A phenylalanine set between a glycine and a proline marks the loop at the centre of this site on a Roadblock/LAMTOR2 domain-containing protein from Candidatus Lokiarchaeota archaeon. The binder is an antibody Fv. All structures and binding effects here are model predictions and may differ from what experiments would show.

Target sequence: MRDRLISHSQVSYFLNKVIQNFPNFAAGVVADKNGFPLASKITHNFPYREQDLALEAIADERNFIPSSQYVKVKRSLNQNGTIKLLLILHKPNQYVNGFKKLKNIIRRQILF

Starting design: VH: QVQLQESGAELVRPGASVKLSCKASGYTLDIAYYNWVKQRPGQGLEWIGNIREYDGNTNYNQKFKDKATLTVDKSSNTAYIQLSSPTSEDSAVYYCTRNTFRFEYWGQGTTLTVSA VL: DIQLTQSPALMSASPGEKVTMTCSASSSVRFIYWYQQKPRSSPKPWIYLTSKLDSGVPARFSGSGSGTSYSLTISSMEAEDAATYYCQQFYNSRFTFGGGTKLELK

Modelled complex:
Amino acid sequence: MRDRLISHSQVSYFLNKVIQNFPNFAAGVVADKNGFPLASKITHNFPYREQDLALEAIADERNFIPSSQYVKVKRSLNQNGTIKLLLILHKPNQYVNGFKKLKNIIRRQILF
Amino acid sequence: QVQLQESGAELVRPGASVKLSCKASGYTLDIAYYNWVKQRPGQGLEWIGNIREYDGNTNYNQKFKDKATLTVDKSSNTAYIQLSSPTSEDSAVYYCTRNTFRFEYWGQGTTLTVSA
Amino acid sequence: DIQLTQSPALMSASPGEKVTMTCSASSSVRFIYWYQQKPRSSPKPWIYLTSKLDSGVPARFSGSGSGTSYSLTISSMEAEDAATYYCQQFYNSRFTFGGGTKLELK
């Protein structure tokens, strides 16, 4: 019997709250440690799919989305590292306050 | 720990519609795909299709799109595959899995025998 | 759909031998996943993202490759490694399996 169930709506709301702090947003995903996408948002002209984002979010060594065109922001959303966030931002990145807000959003959330 | 319990073995006559089930438990996320995989005796694995739990979105292997119908009942945490107009070619073990691109959790398999 | 061809279909190895089996794709793929299946059992996840070992998989296993050519290697065969191994990929939300390589203990 499961104790708590995390819904797609809850994860999407969290992701949208993060995205609001990055006007240069291109794409983003919340994924589990196996690379399964829990929620995503992808701008119209972004050339990679949700599954590519989820794999990039868990990647240690291989780059599946080239970094020369983008800033990649990878974060663990929980202490045991089982839930990952990836944001893809257009260069150049000018939004220092977005990163401070992201740190606070991750620290204060109780979803994960 | 995620566990998948599939329905029991089935023996059906050709043409009699059949519906197999896969009940999931032990997961903490309702964001999942259920996948179905066919294996005929002495043969390899064939992916049939998947269904996303929260909205019922489906993807099918083209080979099976007119044979198989995938559904999910969120209230019972159970995924289903219905096989239309079964023939002896449909005699196989049917596995369910839970995830999208990596089949981490597998059911025990359901043997379907279509009498000929 | 992308076709996966596994070679050889059947092979044997003595304890201690190095084993290599291949998975070739009809077009370039991003990753290959491997599954181990023993008789009367469900397949088990074995290697993911081409080269990462699933939980509980012995360190003697490794995976490698890119593009259209991938392999699974056992550095030193053990009796428990006798099984059928399947490769898998996905593209456009569709999955395909290779035909399998049956590995027997010699």
């Amino acid at each position: 019997m499961r104790d708590r169930l995390i819904s797609h709506s809850q994860v999407s709301y969290f992701l949208n709250k993060v995205i609001q702090n990055f006007p240069n947003f291109a794409a983003g995903v919340v994924a589990d440690k196996n690379g399964f996408p829990l929620a995503s948002k992808i701008t119209h002209n972004f050339p990679y799919r949700e599954q590519d984002l989820a794999l990039e979010a868990i990647a240690d060594e291989r780059n599946f989305i080239p970094s020369s065109q983008y800033v990649k922001v990878k974060r663990s959303l929980n202490q045991n590292g089982t839930i990952k966030l990836l944001l893809i931002l257009h260069k150049p990145n000018q939004y220092v306050n977005g990163f401070k807000k992201l740190k606070n959003i991750i620290r204060r959330q109780i979803l994960f | 720990q995620v566990q998948l319990q599939e329905s029991g073995a089935e023996l059906v006559r050709p043409g009699a519609s059949v519906k197999l089930s896969c009940k999931a438990s032990g997961y903490t996320l309702d964001i999942a795909y259920y996948n179905w995989v066919k294996q005929r005796p002495g043969q390899g694995l064939e992916w049939i299709g998947n269904i996303r739990e929260y909205d019922g979105n489906t993807n099918y292997n083209q080979k099976f799109k007119d044979k198989a119908t995938l559904t999910v009942d969120k209230s019972s945490n159970t995924a289903y595959i219905q096989l239309s107009s079964p023939t002896s070619e449909d005699s196989a073990v049917y596995y369910c899995t839970r995830n999208t691109f990596r089949f981490e959790y597998w059911g025990q398999g359901t043997t379907l025998t279509v009498s000929a | 759909d992308i076709q996966l061809t596994q070679s050889p279909a059947l092979m044997s190895a003595s304890p201690g031998e190095k084993v290599t089996m291949t998975c070739s794709a009809s077009s370039s793929v991003r990753f290959i996943y491997w599954y181990q299946q023993k008789p009367r059992s469900s397949p088990k996840p074995w290697i993911y993202l081409t080269s990462k070992l699933d939980s509980g998989v012995p360190a003697r296993f490794s995976g490698s490759g890119s593009g259209t050519s991938y392999s699974l290697t056992i550095s030193s065969m053990e009796a428990e490694d006798a099984a059928t191994y399947y490769c898998q990929q996905f593209y456009n939300s569709r999955f395909t399996f290779g035909g399998g390589t049956k590995l027997e203990l010699k």

Numbering is sequential along each chain. Binder residues are marked VH or VL, and unmarked residues belong to the target.

## Candidate 1

VH L29T/T100E/F101L/E104T replaces residues that contact Ile6, Phe36, Gly35 and Asn34, respectively. Its predicted affinity comes out ahead of the starting design's, and all four replacements are kept.

VH Thr29 hydrogen-bonds to the Ile6 backbone and VH Leu101 lies against Asp32, while VH Glu100 and VH Thr104 find no lasting partner. The new hydrogen bond may help, but no replacement is tested alone.

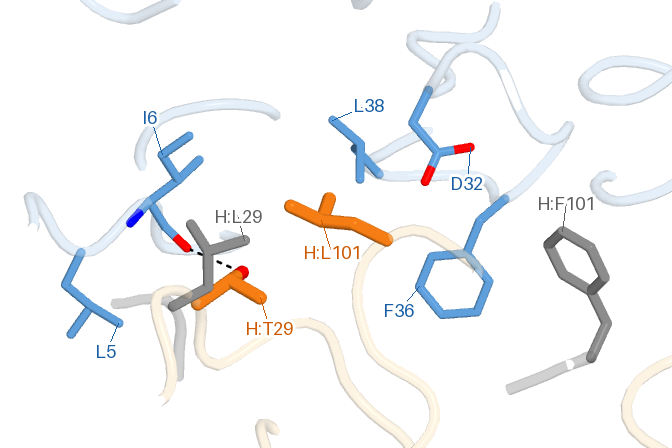
VH F101L and L29T near Leu5, Ile6, Asp32, Phe36 and Leu38, with the old binder overlaid on the new pose (old side chains gray, new orange, target residues blue). The close-ups each come from a single predicted structure, whose polar contacts are dashed; the text goes by what most predictions agree on, which may be fewer bonds.

## Candidate 2

VH T29Y/L101Y/R102A is combined with VL F90D. The original residues contact the Ile6 backbone, Asp32, the Asp32/Asn34 pair and Gln51, respectively. The set is expected to lower affinity sharply and is discarded.

No reliable binding mode emerges. Crowding by the tyrosines or the new charge near Gln51 could be responsible.

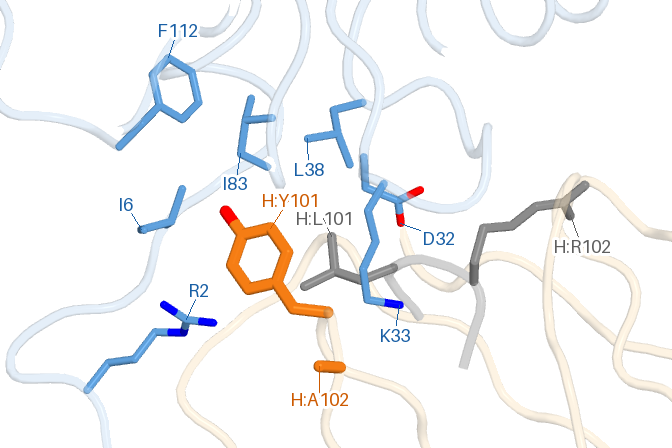
VH L101Y and R102A with Ile6, Asp32, Lys33, Leu38 and Ile83.

## Candidate 3

VH I31V/Y54N shortens an isoleucine nestled against Ser7, His8 and Leu38, and replaces a tyrosine that packs against and hydrogen-bonds to His8. Once these are introduced, the Fv becomes a much weaker predicted binder, so neither is kept.

The model cannot place it with confidence. Both side chains shrink, plausibly leaving His8 poorly covered.

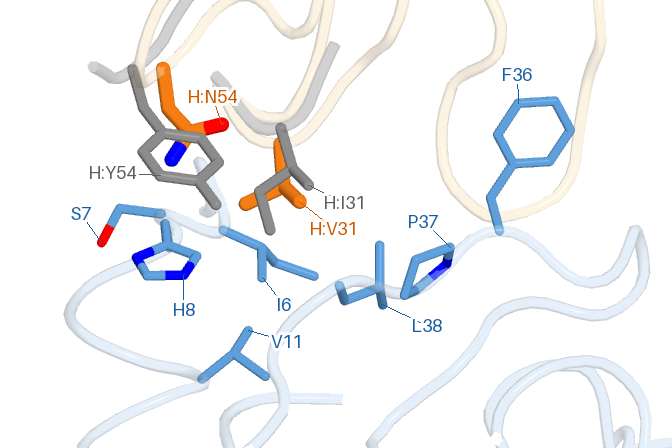
VH I31V and Y54N with Ser7, His8, Val11, Phe36 and Leu38.

## Candidate 4

VH N99S accompanies VL R30H/L49D/N92V. VH Asn99 grazes Phe36, VL Arg30 rests on Leu55 and Phe64, VL Leu49 meets Asn34, and VL Asn92 hydrogen-bonds to Arg49 and Gln51. The combination seems to leave predicted affinity intact and is not adopted.

The pose shifts. VL Asp49 forms a salt bridge with Lys33, VL His30 meets Ile58, and VL Val92 contacts Gln51, Leu55 and the Asn34 backbone. VH Ser99 has no stable partner, and the hydrogen bond from VH Tyr54 to His8 disappears. Gains and losses may cancel.

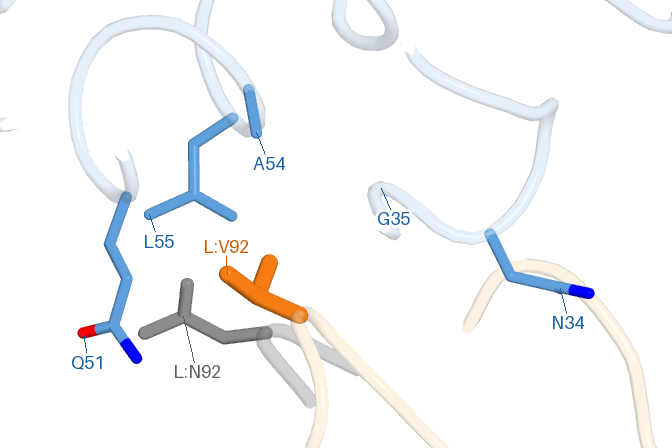
VL N92V with Asn34, Gly35, Gln51 and Leu55, the old binder overlaid on the new pose.

## Candidate 5

VH I31F puts an aromatic ring where isoleucine contacts Ser7, His8 and Leu38. After this replacement, the Fv is predicted to bind far more loosely, and the isoleucine stays.

No dependable pose is found. Phenylalanine is also hydrophobic, so its size or shape is the likely problem.

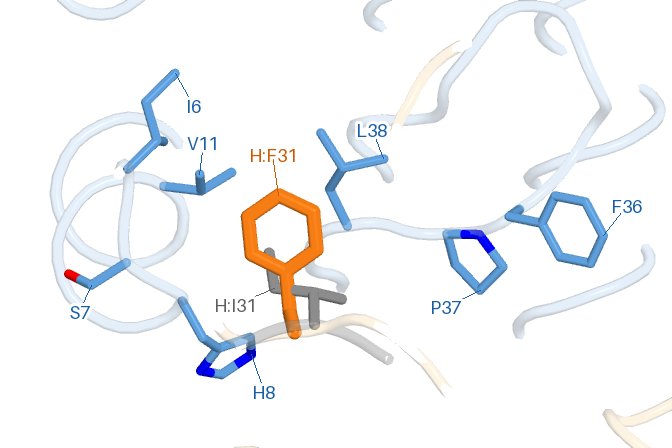
VH I31F with Ser7, His8, Val11, Phe36 and Leu38.

## Candidate 6

VH Y33F/Y54V is joined by VL L49F/N92G. VH Tyr33 has no persistent contact, VH Tyr54 engages His8, VL Leu49 touches Asn34, and VL Asn92 engages Arg49 and Gln51. The predicted call is much worse, and the set is dropped.

The binding mode is unresolved. As in candidate 3, VH Tyr54 is lost, which makes it a suspect without isolating it.

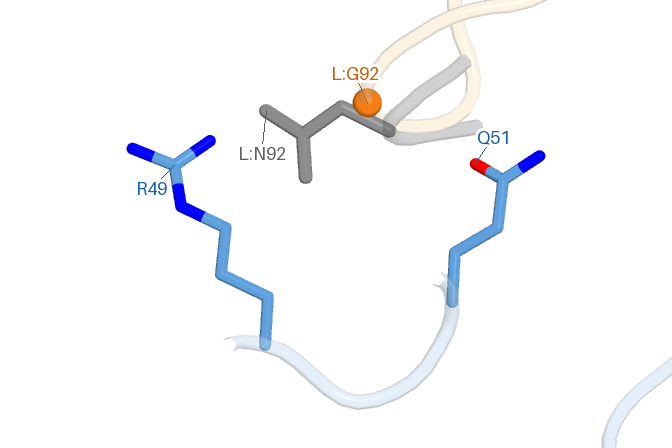
VL N92G with Arg49 and Gln51, the variant overlaid on the earlier pose.

## Candidate 7

VH Y33N replaces the tyrosine that lacks a persistent contact. Set against the best design so far, its modelled affinity comes out behind, and the tyrosine is retained.

VH Asn33 touches Phe36, while VH Arg102 and VL Leu49 lose their packing against Asn34. The ring may support neighbouring loops, although the contacts do not establish this.

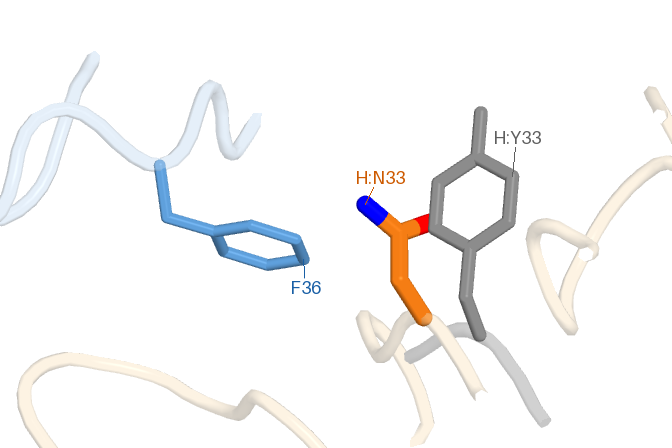
VH Y33N with Phe36.

## Candidate 8

VH Y54G removes the side chain that packs against and hydrogen-bonds to His8. It is expected to lower affinity greatly and is rejected.

Glycine only brushes His8, and the pose shifts. VH Arg52 meets His8 and Glu50, but VH Tyr27 loses Leu5, and VH Thr28 and VH Thr29 lose their hydrogen bonds to the Ile6 backbone. The tyrosine probably holds VH in register with this segment, consistent with candidates 3 and 6.

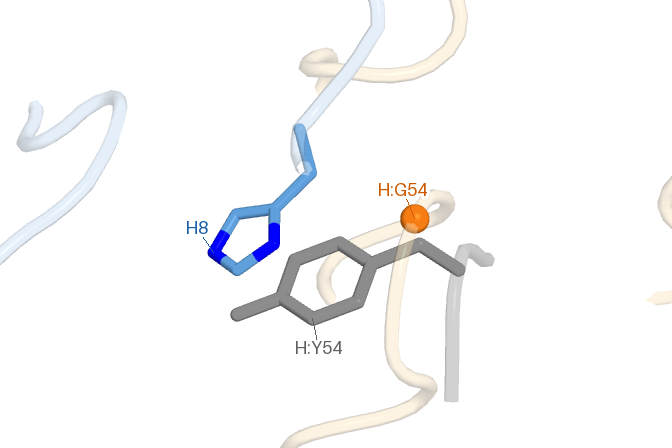
VH Y54G with His8.

## Candidate 9

VL Y91M replaces a tyrosine that lies against Asp52 and hydrogen-bonds to it. Once methionine is introduced, the Fv becomes a weaker predicted binder, so the replacement is set aside.

Methionine makes only glancing contact with Arg49. It has no hydroxyl to offer the Asp52 carboxylate, which may account for the decline.

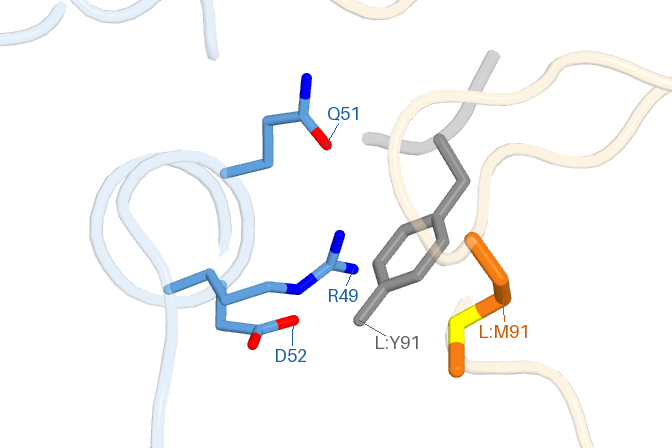
VL Y91M with Arg49, Gln51 and Asp52.

## Candidate 10

VH R102A, now alone, truncates an arginine that rests on Asn34 and hydrogen-bonds through its backbone to Asp32. It seems to enhance predicted affinity and is carried forward.

The VH Ala102 backbone hydrogen-bonds to Asp32, Lys33 and Asn34, and the residue packs against Lys33 and Thr82. Removing a long, positive side chain beside Lys33 probably lets the main chain approach more closely. The result of candidate 2 therefore likely stems from its other replacements.

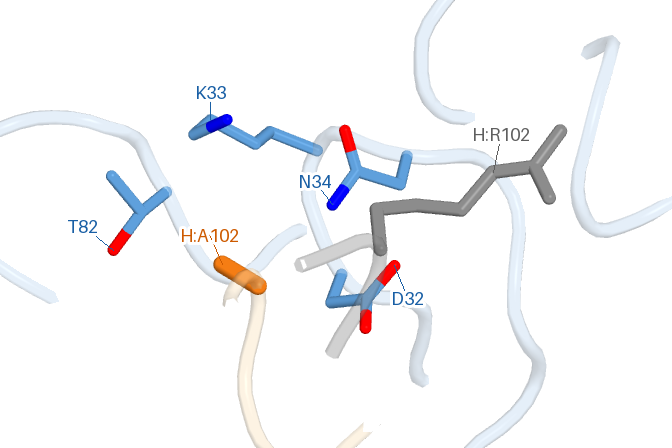
VH R102A with Asp32, Lys33, Asn34 and Thr82, the old binder overlaid on the new pose.

## Candidate 11

VH I31R introduces a charge where isoleucine now contacts Ser7, His8, Val11 and Leu38. After this replacement, the Fv likely binds much more loosely in the model, and it is not kept.

No credible pose is obtained. Together with phenylalanine, arginine suggests a snug, partly nonpolar recess that excludes larger side chains.

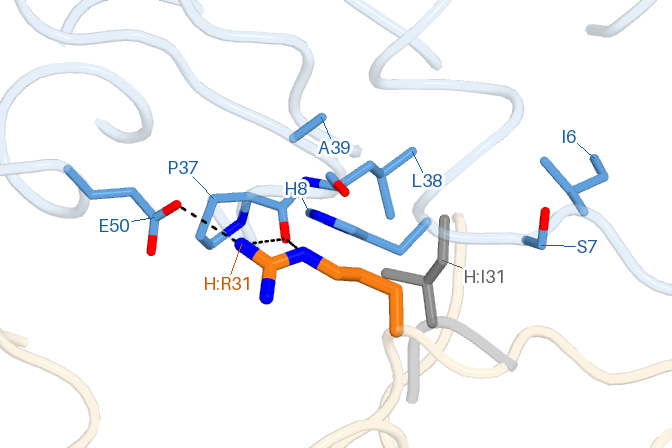
VH I31R with Ser7, His8, Leu38 and Glu50.

## Candidate 12

VL N92G/S93N replaces an asparagine hydrogen-bonded to Arg49 and a serine that skims Gln51. The predicted call is no difference, and the best design so far stands.

VL Gly92 only skims Gln51, and VL Asn93 has no regular partner. The bond to Arg49 appears dispensable, perhaps because water can substitute for it.

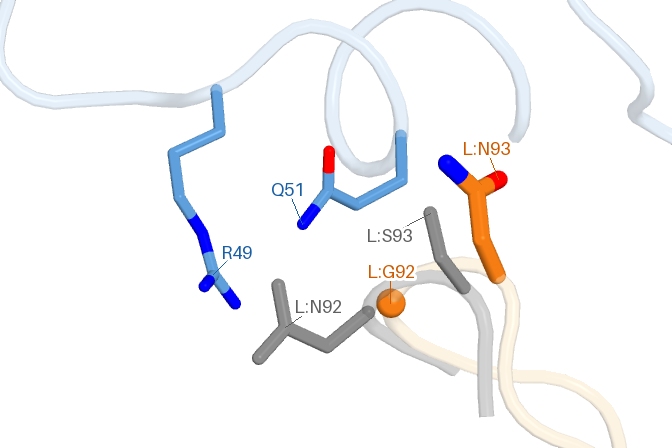
VL N92G and S93N with Arg49 and Gln51.

## Candidate 13

VL F90L exchanges a ring lying against Phe36 and Gln51 for a branched aliphatic side chain. Its computed affinity comes out far ahead of the best design so far, and the replacement is adopted.

VL Leu90 sits against Gly35 and Leu55. VH Tyr33 gains packing and a backbone hydrogen bond at Pro37, and VL Phe31 moves from Phe64 to Ile58. The salt bridge from VL Arg30 to Asp52 is lost, as is the hydrogen bond from VL Tyr33 to Asn34. The smaller hydrophobic residue probably lets the Phe36 loop seat better between VH and VL.

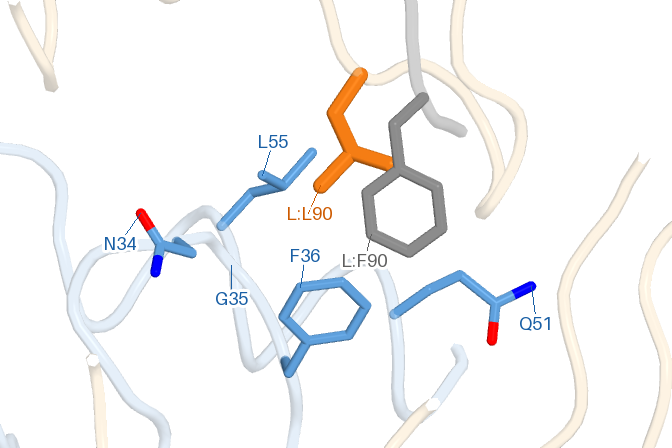
VL F90L with Gly35, Phe36, Gln51 and Leu55.

## Candidate 14

VL D54E/S93G lengthens an acid salt-bridged to Lys33 and removes a side chain that brushes Gln51. The pair is expected to raise affinity, and both are kept.

VL Glu54 preserves the salt bridge, and VL Gly93 still only brushes Gln51. Longer reach or greater loop flexibility could contribute, but the unchanged contacts do not explain the gain.

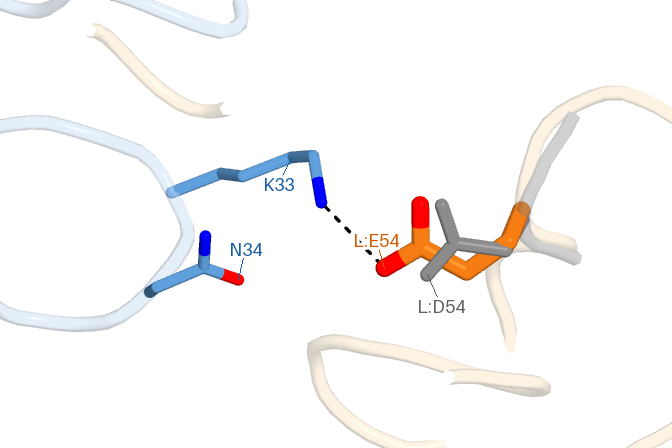
VL D54E with Lys33 and Asn34.

## Candidate 15

VL R30P/Y48N replaces an arginine resting on Arg62 and Phe64 and a framework tyrosine resting on Lys33. With both introduced, the Fv is predicted to bind neither more tightly nor more weakly, and neither is adopted.

VL Pro30 makes slight contact with Ala59 and Arg62, while VL Asn48 keeps Lys33 and adds a hydrogen bond to Asn34. That bond may offset the lost packing.

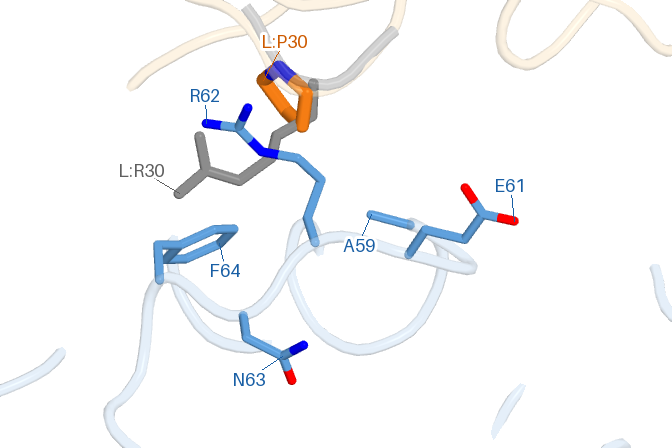
VL R30P with Ala59, Arg62 and Phe64.

## Final design

Candidate 14 is the best overall, carrying VH L29T/T100E/F101L/R102A/E104T and VL D54E/F90L/S93G. It has a confidently modelled interface and is predicted to bind far better than the starting design.

Final sequence: VH: QVQLQESGAELVRPGASVKLSCKASGYTTDIAYYNWVKQRPGQGLEWIGNIREYDGNTNYNQKFKDKATLTVDKSSNTAYIQLSSPTSEDSAVYYCTRNELAFTYWGQGTTLTVSA VL: DIQLTQSPALMSASPGEKVTMTCSASSSVRFIYWYQQKPRSSPKPWIYLTSKLESGVPARFSGSGSGTSYSLTISSMEAEDAATYYCQQLYNGRFTFGGGTKLELK

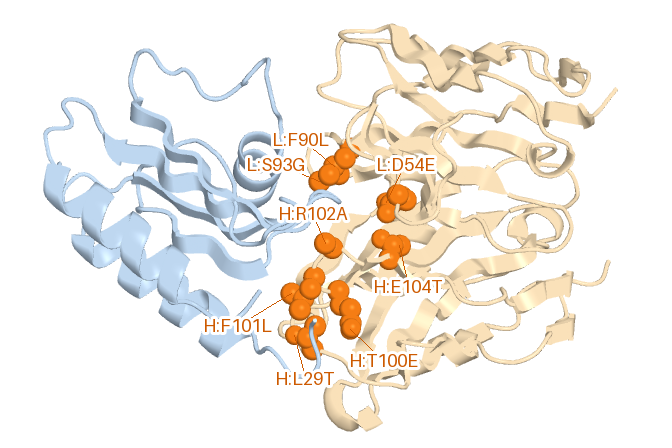
The final complex, with the target pale blue, the binder pale orange and side chains that differ from the start as orange spheres.

## What the target wants

The predictions favor a binder that grips both the Leu5–His8 segment and the Asp32–Leu38 loop. The segment suits a medium, branched hydrophobic residue at VH 31 and a tyrosine at VH 54 against His8, with VH Thr29 bonding to the Ile6 backbone.

The loop suits a small residue at VH 102, leucine at VL 90 and tyrosine at VH 33, while an acid at VL 54 pairs with Lys33. Tyrosine is preferred to methionine at VL 91, and VL 30, 92 and 93 appear more tolerant, though they were varied only in combinations.

The predictions argue most strongly against bulky or charged residues at VH 31 and against removing the ring at VH 54.